The target is a protein containing a DUF2958 domain, and the binder is a nanobody.

Target sequence: MIEIQRERRGYDFVPTEATEWAKLYSTENVKAGEKLLVAHYFIGGMDWYVAEIDVEASLAFGYAMLRQGGDEWGYFSLDELEKIAVHPIAVVERDLYWTPKPAREVLPPEAWDWGE

Starting nanobody: QVQLVESGGGLVQAGDSLTLSCAASGRTSSINGMGWFRQHPGKEREFVASINWLFDYTYYADSVKGRFTISRDDVKNMVYLQMNSLKPEDTAVYYCAAATTLYDLTTPEDYDYWGQGTQVTVSS

Predicted starting complex, target first:
């Protein structure tokens, strides 16, 4: 991916270990609450949790929590997240201390039964 | 589709104040931010001010900071630019712009919809 906010972050938006994260569609048989969340992105009260990725396409599947509501599982572009900003104070950040964990440990109960 | 219409431009003297208005209509629920740009004759549009609706954050070009204030009226779908202590250098066509994205809102490429412009002329 091409990062336009790289200098403001000072780290890789998509880390090299992302090649080891679950591929798109690879967790279809895993209940939503048991899906492993491998990354967390955030800006000012909005959050994106990654369960599956296609690194070449910069496309993720996971759970988005937005300020306007409409929290849901779905697909989101990491290229588009990388561009989100509030000049000059904020960009979307990758949670650098995130450790992979099941969705039920982080997400609210209404997210655990998605797709059943 | 969003339509934007500016108003409030005119001829004033240096030191005067002026308020520009921008009325938004159409599918305004998709708007995440709005801004003002201005264009001097023969030059590219330059950033003046922006308001990020999602974070309630305003940002100003250095040349207008402290003199101009951007504000909004959610009920009327209006955005305003209060321009105080006007200088001849502020003479330009002023454009309102609206964004459906969550970008920095400091360049024209960040905006999806544009008004037709309103002339502001500041005489010495």
């Amino acid at each position: 991916m091409i990062e336009i906010q790289r200098e403001r972050r000072g780290y890789d938006f998509v880390p090299t270990e992302a090649t080891e994260w679950a591929k798109l569609y690879s967790t279809e048989n895993v209940k939503a609450g048991e899906k492993l969340l491998v990354a967390h992105y955030f800006i000012g009260g909005m959050d994106w949790y990654v369960a599956e990725i296609d690194v070449e396409a910069s496309l993720a599947f996971g759970y988005a929590m937005l300020r306007q509501g409409g929290d849901e599982w779905g697909y989101f572009s990491l290229d588009e997240l990388e561009k989100i900003a509030v000049h000059p104070i904020a960009v979307v950040e990758r949670d650098l201390y995130w450790t992979p964990k099941p969705a039920r440990e982080v997400l609210p109960p209404e997210a655990w039964d998605w797709g059943e | 589709q969003v339509q934007l219409v500016e108003s409030g431009g005119g001829l004033v003297q240096a030191g005067d104040s002026l308020t520009l208005s921008c009325a938004a209509s159409g599918r305004t629920s998709s708007i995440n931010g709005m801004g003002w740009f201005r264009q001097h004759p023969g030059k590219e549009r330059e950033f003046v001010a922006s308001i990020n609706w999602l974070f309630d954050y305003t940002y100003y070009a250095d040349s207008v900071k402290g003199r101009f204030t951007i504000s909004r009226d959610d009920v009327k779908n209006m955005v305003y630019l209060q321009m105080n202590s006007l200088k001849p250098e502020d003479t330009a066509v002023y454009y309102c712009a609206a964004a459906t994205t969550l970008y920095d809102l400091t360049t024209p490429e960040d905006y999806d919809y544009w008004g037709q412009g309103t002339q502001v002329t500041v005489s010495s």

Residues are numbered sequentially along each chain, not by an antibody convention. Every complex described here is a model, and every binding outcome is a prediction rather than a measurement.

The site combines target strand residues I43, M46 and L66, helical E80 and K83, and loop residues including G44, R67 and the largely nonpolar stretch from I84 to I89. The nanobody meets it with CDR2 and CDR3. The starting sequence is the current lead until a better design replaces it.

What F55W in CDR2 produces is roughly unaltered predicted binding. The binder's F55 rests against target I43, G44, M46, R67 and V86. Tryptophan gives up M46 and R67, reaches I89 and A90, and hydrogen-bonds to the G44 backbone. Nearby, binder N52 and L54 gain packing, but in CDR3, L102 leaves target I84 and D104 loses its hydrogen bond to the H87 backbone. Gains and losses seem to cancel, and the change is not kept.

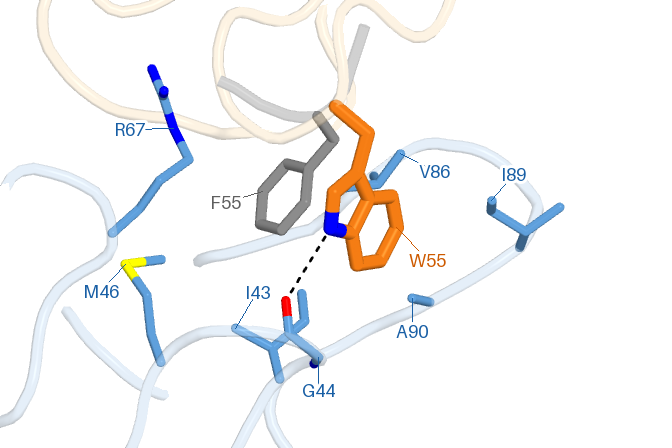
F55W beside target I43, G44, M46, R67, V86, I89 and A90, with the old side chain gray, the new one orange and target residues blue. Only one of the repeated predictions is pictured each time, with dashes for its possible hydrogen bonds; only those that persist from model to model count as bonds in the text.

For L102I in CDR3, predicted affinity is lower than the current lead's. The binder's leucine lies against target I84, and its backbone hydrogen-bonds to that of A85. Isoleucine is just as hydrophobic but branches closer to the main chain, which may disturb this pairing. The design has no reliable modeled position on the target, so that remains an inference.

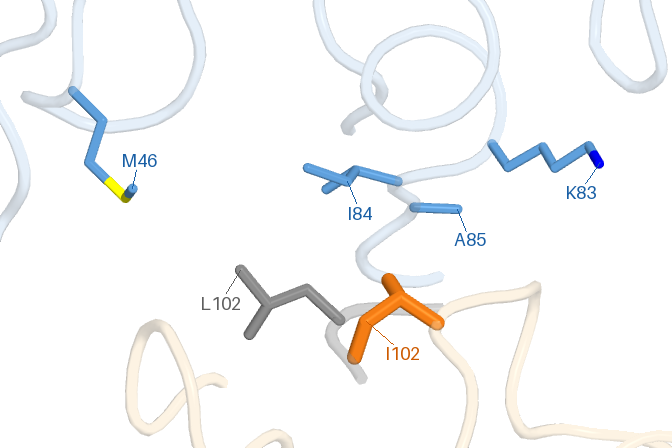
L102I with target M46, K83, I84 and A85.

Following Y57T in CDR2, the target is expected to be bound less well than by the current lead. The binder's tyrosine spreads across target V86, P88 and I89. Threonine keeps a hydroxyl but is probably too short to cover this nonpolar patch, and no dependable arrangement of the complex emerges.

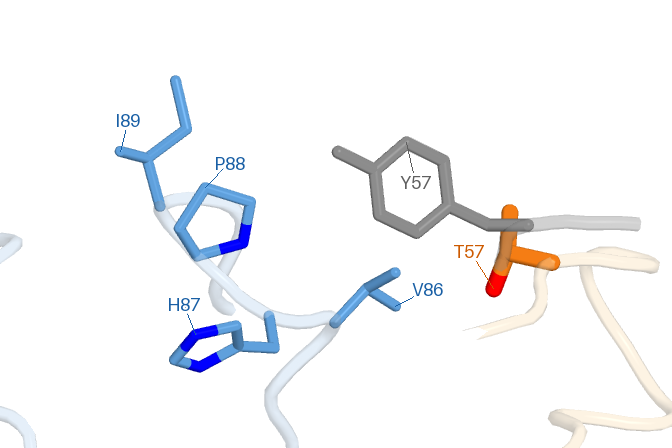
Y57T with target V86, H87, P88 and I89.

The design L54Q+Y103R is predicted to be affinity-lowering. In CDR2, L54 touches target M46, R67 and Q68, with a backbone hydrogen bond to R67; in CDR3, Y103 leans on target K83. Glutamine makes the first position polar, while arginine could bring positive charge close to the lysine. With the docking uncertain and the changes made together, neither can be singled out.

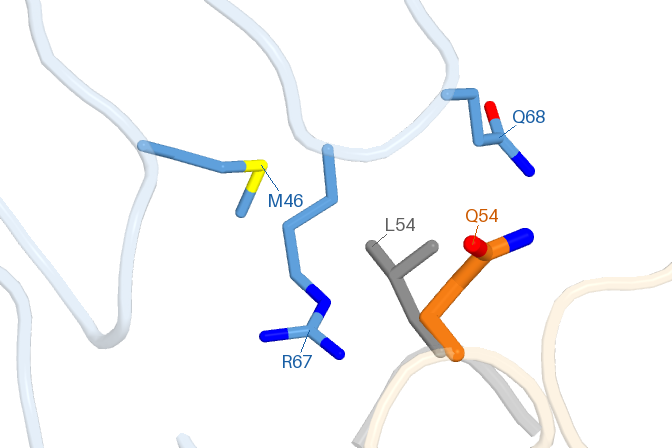
L54Q, overlaid on the earlier design's pose, with target M46, R67 and Q68.

The binder with Y59H in CDR2 should, by prediction, hold the target less tightly than the current lead. Y59 sits against target H87 and P88, and aromatic faces generally pair well with proline rings. Histidine's smaller, more polar ring may provide too little surface, although its contacts cannot be modeled with confidence.

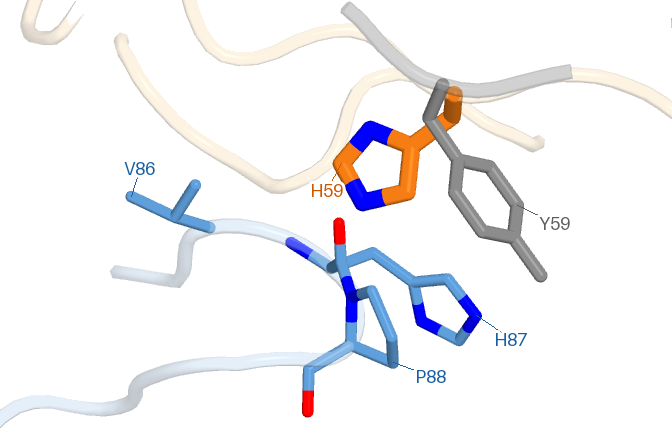
Y59H, overlaid on the earlier design's pose, with target V86, H87 and P88.

When Y57T+L102I is applied, predicted binding weakens. This removes the ring covering target V86, P88 and I89 and reshapes the side chain beside I84. Each change is unfavorable alone, and there is no sign that one compensates for the other: the binding geometry is again unresolved.

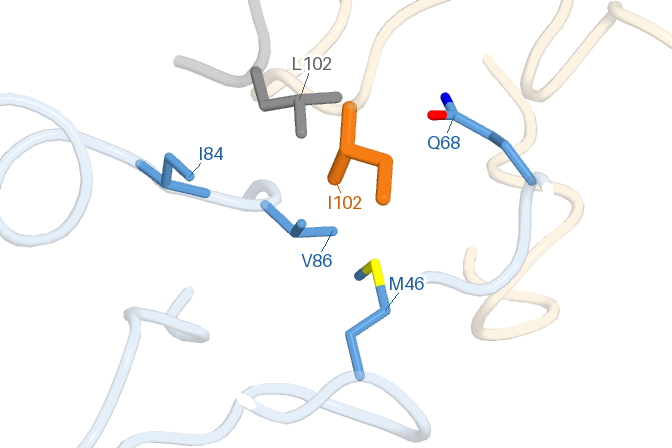
L102I in the paired design, with target M46, Q68, I84 and V86.

What Y57N yields is weaker computed binding, with no trustworthy placement on the target. Asparagine, like threonine, is small and polar. Both results suggest that target V86, P88 and I89 need broad cover that hydrogen-bonding ability cannot replace.

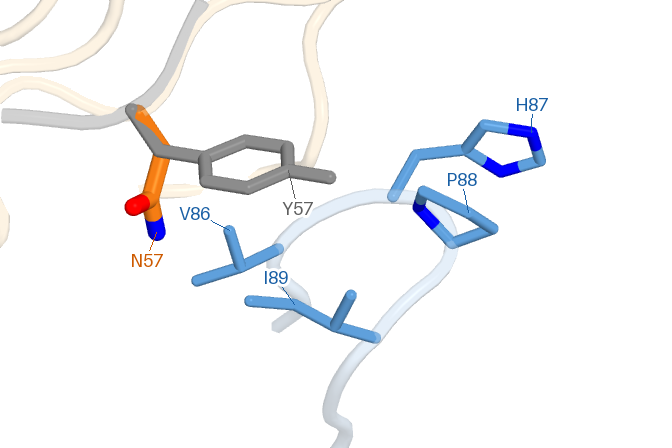
Y57N, overlaid on the earlier design's pose, with target V86, H87, P88 and I89.

With D104P in CDR3, predicted affinity falls below the current lead's. The binder's aspartate forms a salt bridge with target R8, hydrogen-bonds to Q5 and the H87 backbone, and packs against H87. Proline removes the charge and the backbone NH while restricting the loop's shape. The resulting complex is too uncertain to show which effect matters.

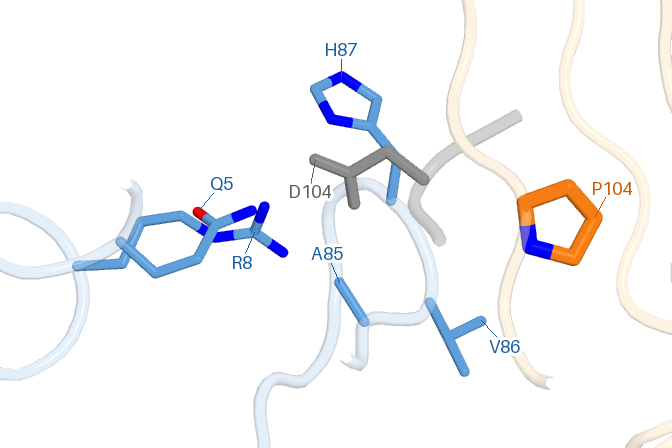
D104P, overlaid on the earlier design's pose, with target Q5, R8, A85, V86 and H87.

Following Y59K, the model expects poorer binding than for the current lead and finds no convincing fit. Lysine offers a flexible, charged chain where tyrosine presents a flat face to target H87 and P88. Taken with histidine, this suggests that neither length nor a small ring substitutes for that face.

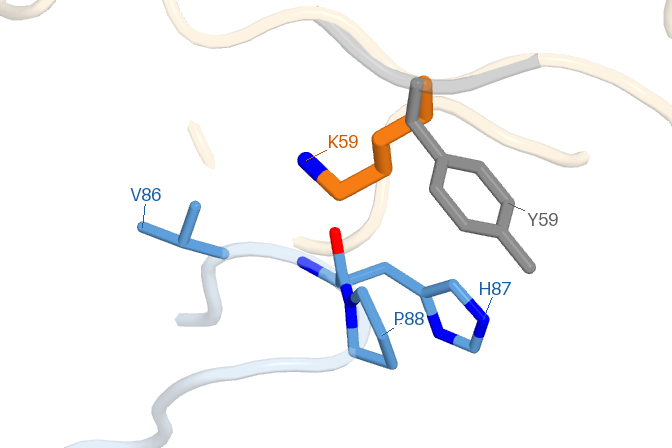
Y59K, overlaid on the earlier design's pose, with target V86, H87 and P88.

Computation classes L54I+Y57R as affinity-lowering. Isoleucine shifts the branch point beside target M46, R67 and Q68, and arginine puts a charge where tyrosine covers V86, P88 and I89. Losing that ring fits the earlier results at position 57, but the new contacts are unknown and L54I may also contribute.

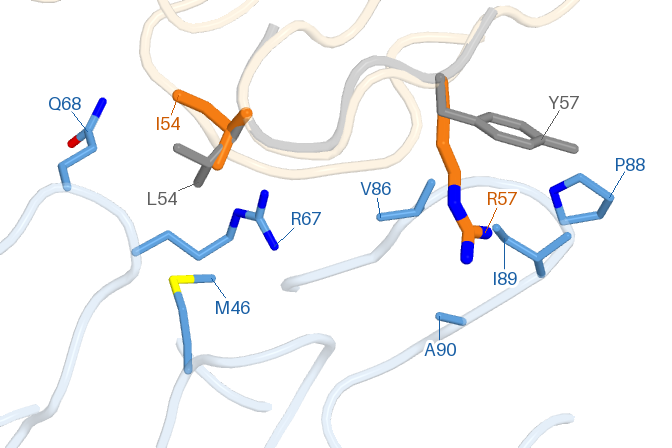
L54I+Y57R, overlaid on the earlier design's pose, with target M46, R67, Q68, V86, P88, I89 and A90.

The binder with D110Y in CDR3 is predicted to bind far more avidly than the current lead. D110 has no steady contact with the target, and the tyrosine only grazes I4 and K83. Binder Y103 gains packing on target I84, while D104 loses its polar links to Q5, R8 and the H87 backbone. These contacts hardly explain so large a gain; exchanging a charge for a ring may settle CDR3 into a better shape. D110Y is carried forward, and this design becomes the current lead.

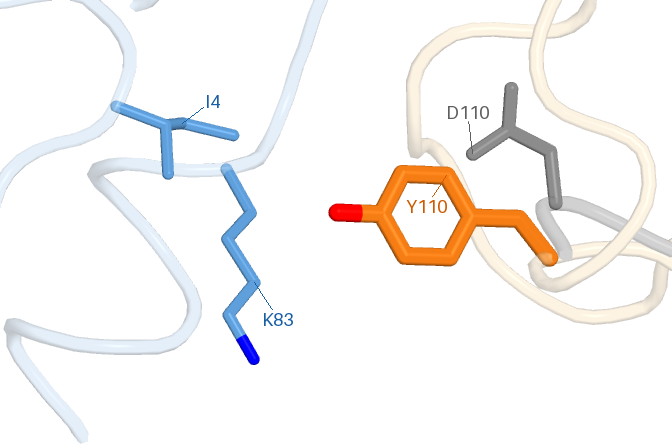
D110Y with target I4 and K83.

When F55W is applied to this new lead, predicted binding weakens sharply. Tryptophan keeps phenylalanine's packing on target I43, M46, R67 and V86, and trades packing on G44 for a hydrogen bond to its backbone. Little in those contacts accounts for the drop. The same change is about neutral in the starting design, so a substitution has to be judged in its own background.

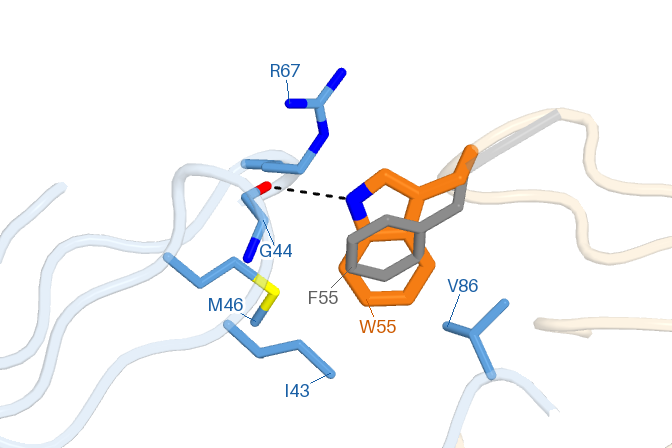
F55W in the D110Y background, with target I43, G44, M46, R67 and V86.

What F55Q+Y59W gives is much weaker predicted binding, without a settled binding mode. Glutamine takes the ring away from the hydrophobic surface of target I43, M46 and V86, while tryptophan adds bulk beside H87 and P88. Either could be responsible.

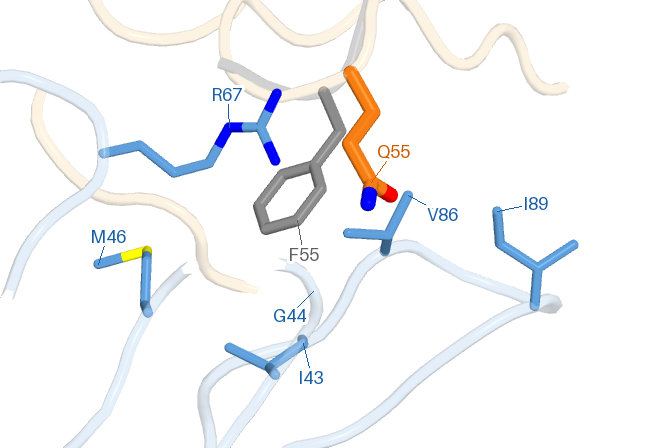
F55Q, overlaid on the earlier design's pose, with target I43, G44, M46, R67, V86 and I89.

For F55R+Y57D, computed affinity is far below the current lead's. Both rings give way to charges over the nonpolar surface running from target I43 and M46 to V86, P88 and I89. Burying charge there would probably be costly, though the model cannot place this binder reliably or separate the changes.

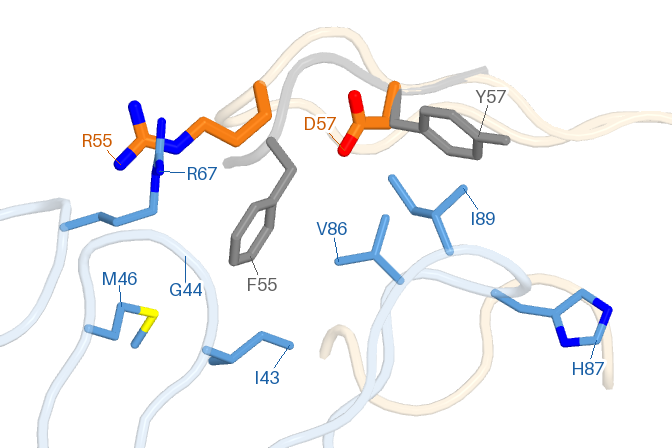
F55R+Y57D, overlaid on the earlier design's pose, with target I43, G44, M46, R67, V86, H87 and I89.

Following T107I in CDR3, the target is predicted to be bound better than by the current lead. Neither threonine nor isoleucine makes lasting contact with the target, so the contacts offer no explanation. Swapping a hydroxyl for more hydrocarbon might improve packing within the nanobody. T107I joins D110Y in the current lead.

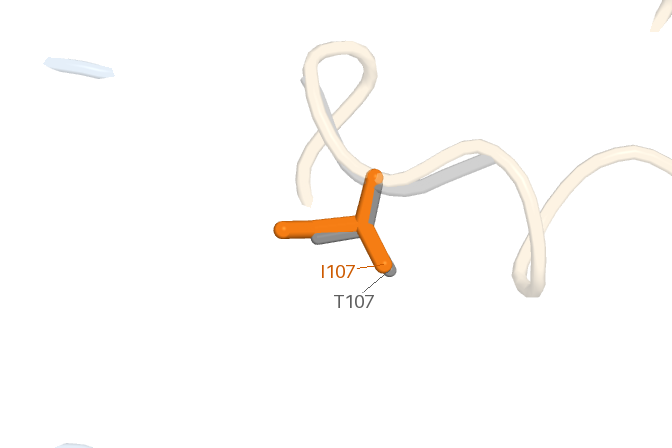
T107I, with no target residue close enough to be drawn.

The design L54R+Y103F is predicted to be affinity-enhancing. In the current lead, binder L54 packs on target Q68 and has a backbone hydrogen bond to R67. Arginine instead lies against M46 and hydrogen-bonds to the L66 backbone, a job suited to a long chain with a donor tip. F103 keeps the tyrosine's packing on target E80, K83 and I84, suggesting that the hydroxyl is dispensable. Binder L102 also gains contact with M46, while F55 leaves R67. Neither change is tested alone, so the credit belongs to the pair, and both are kept.

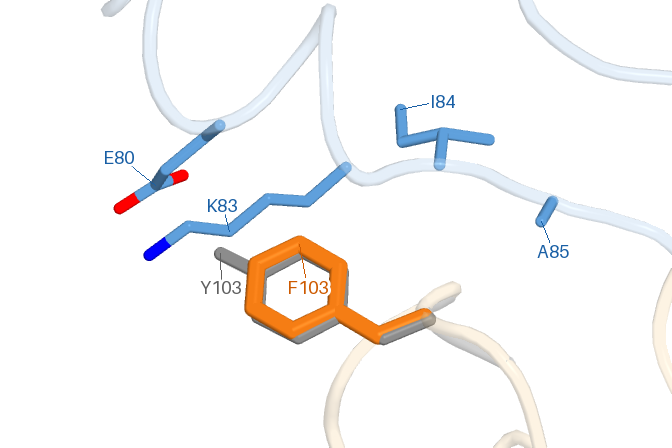
Y103F with target E80, K83, I84 and A85.

The best design overall is therefore L54R+Y103F+T107I+D110Y. It has a confidently modeled interface and is predicted to bind far better than the starting nanobody.

Final nanobody: QVQLVESGGGLVQAGDSLTLSCAASGRTSSINGMGWFRQHPGKEREFVASINWRFDYTYYADSVKGRFTISRDDVKNMVYLQMNSLKPEDTAVYYCAAATTLFDLTIPEYYDYWGQGTQVTVSS

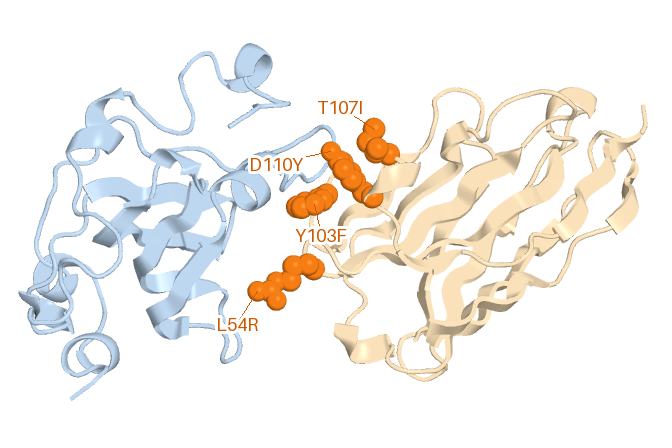
The whole final complex, with the target pale blue, the binder pale orange and the side chains that differ from the start as orange spheres.

For this target, the predictions favor an aromatic CDR2: F55 on target I43, G44, M46 and V86, Y57 across V86, P88 and I89, and Y59 against H87 and P88. In CDR3, they favor leucine at 102, touching target M46 and I84 and pairing with the A85 backbone, with D104 and T106 retained against H87. Arginine at 54, reaching the target's L66 backbone, is favored together with phenylalanine at 103 over E80, K83 and I84. Isoleucine at 107 and tyrosine at 110 help despite little or no direct contact.

The predictions argue against replacing the CDR2 rings with small, polar or charged side chains, against isoleucine at 102 and proline at 104, and against tryptophan at 55 once Y110 is present. Nonpolar fit appears to carry this interface, while the starting salt bridge to target R8 can be given up.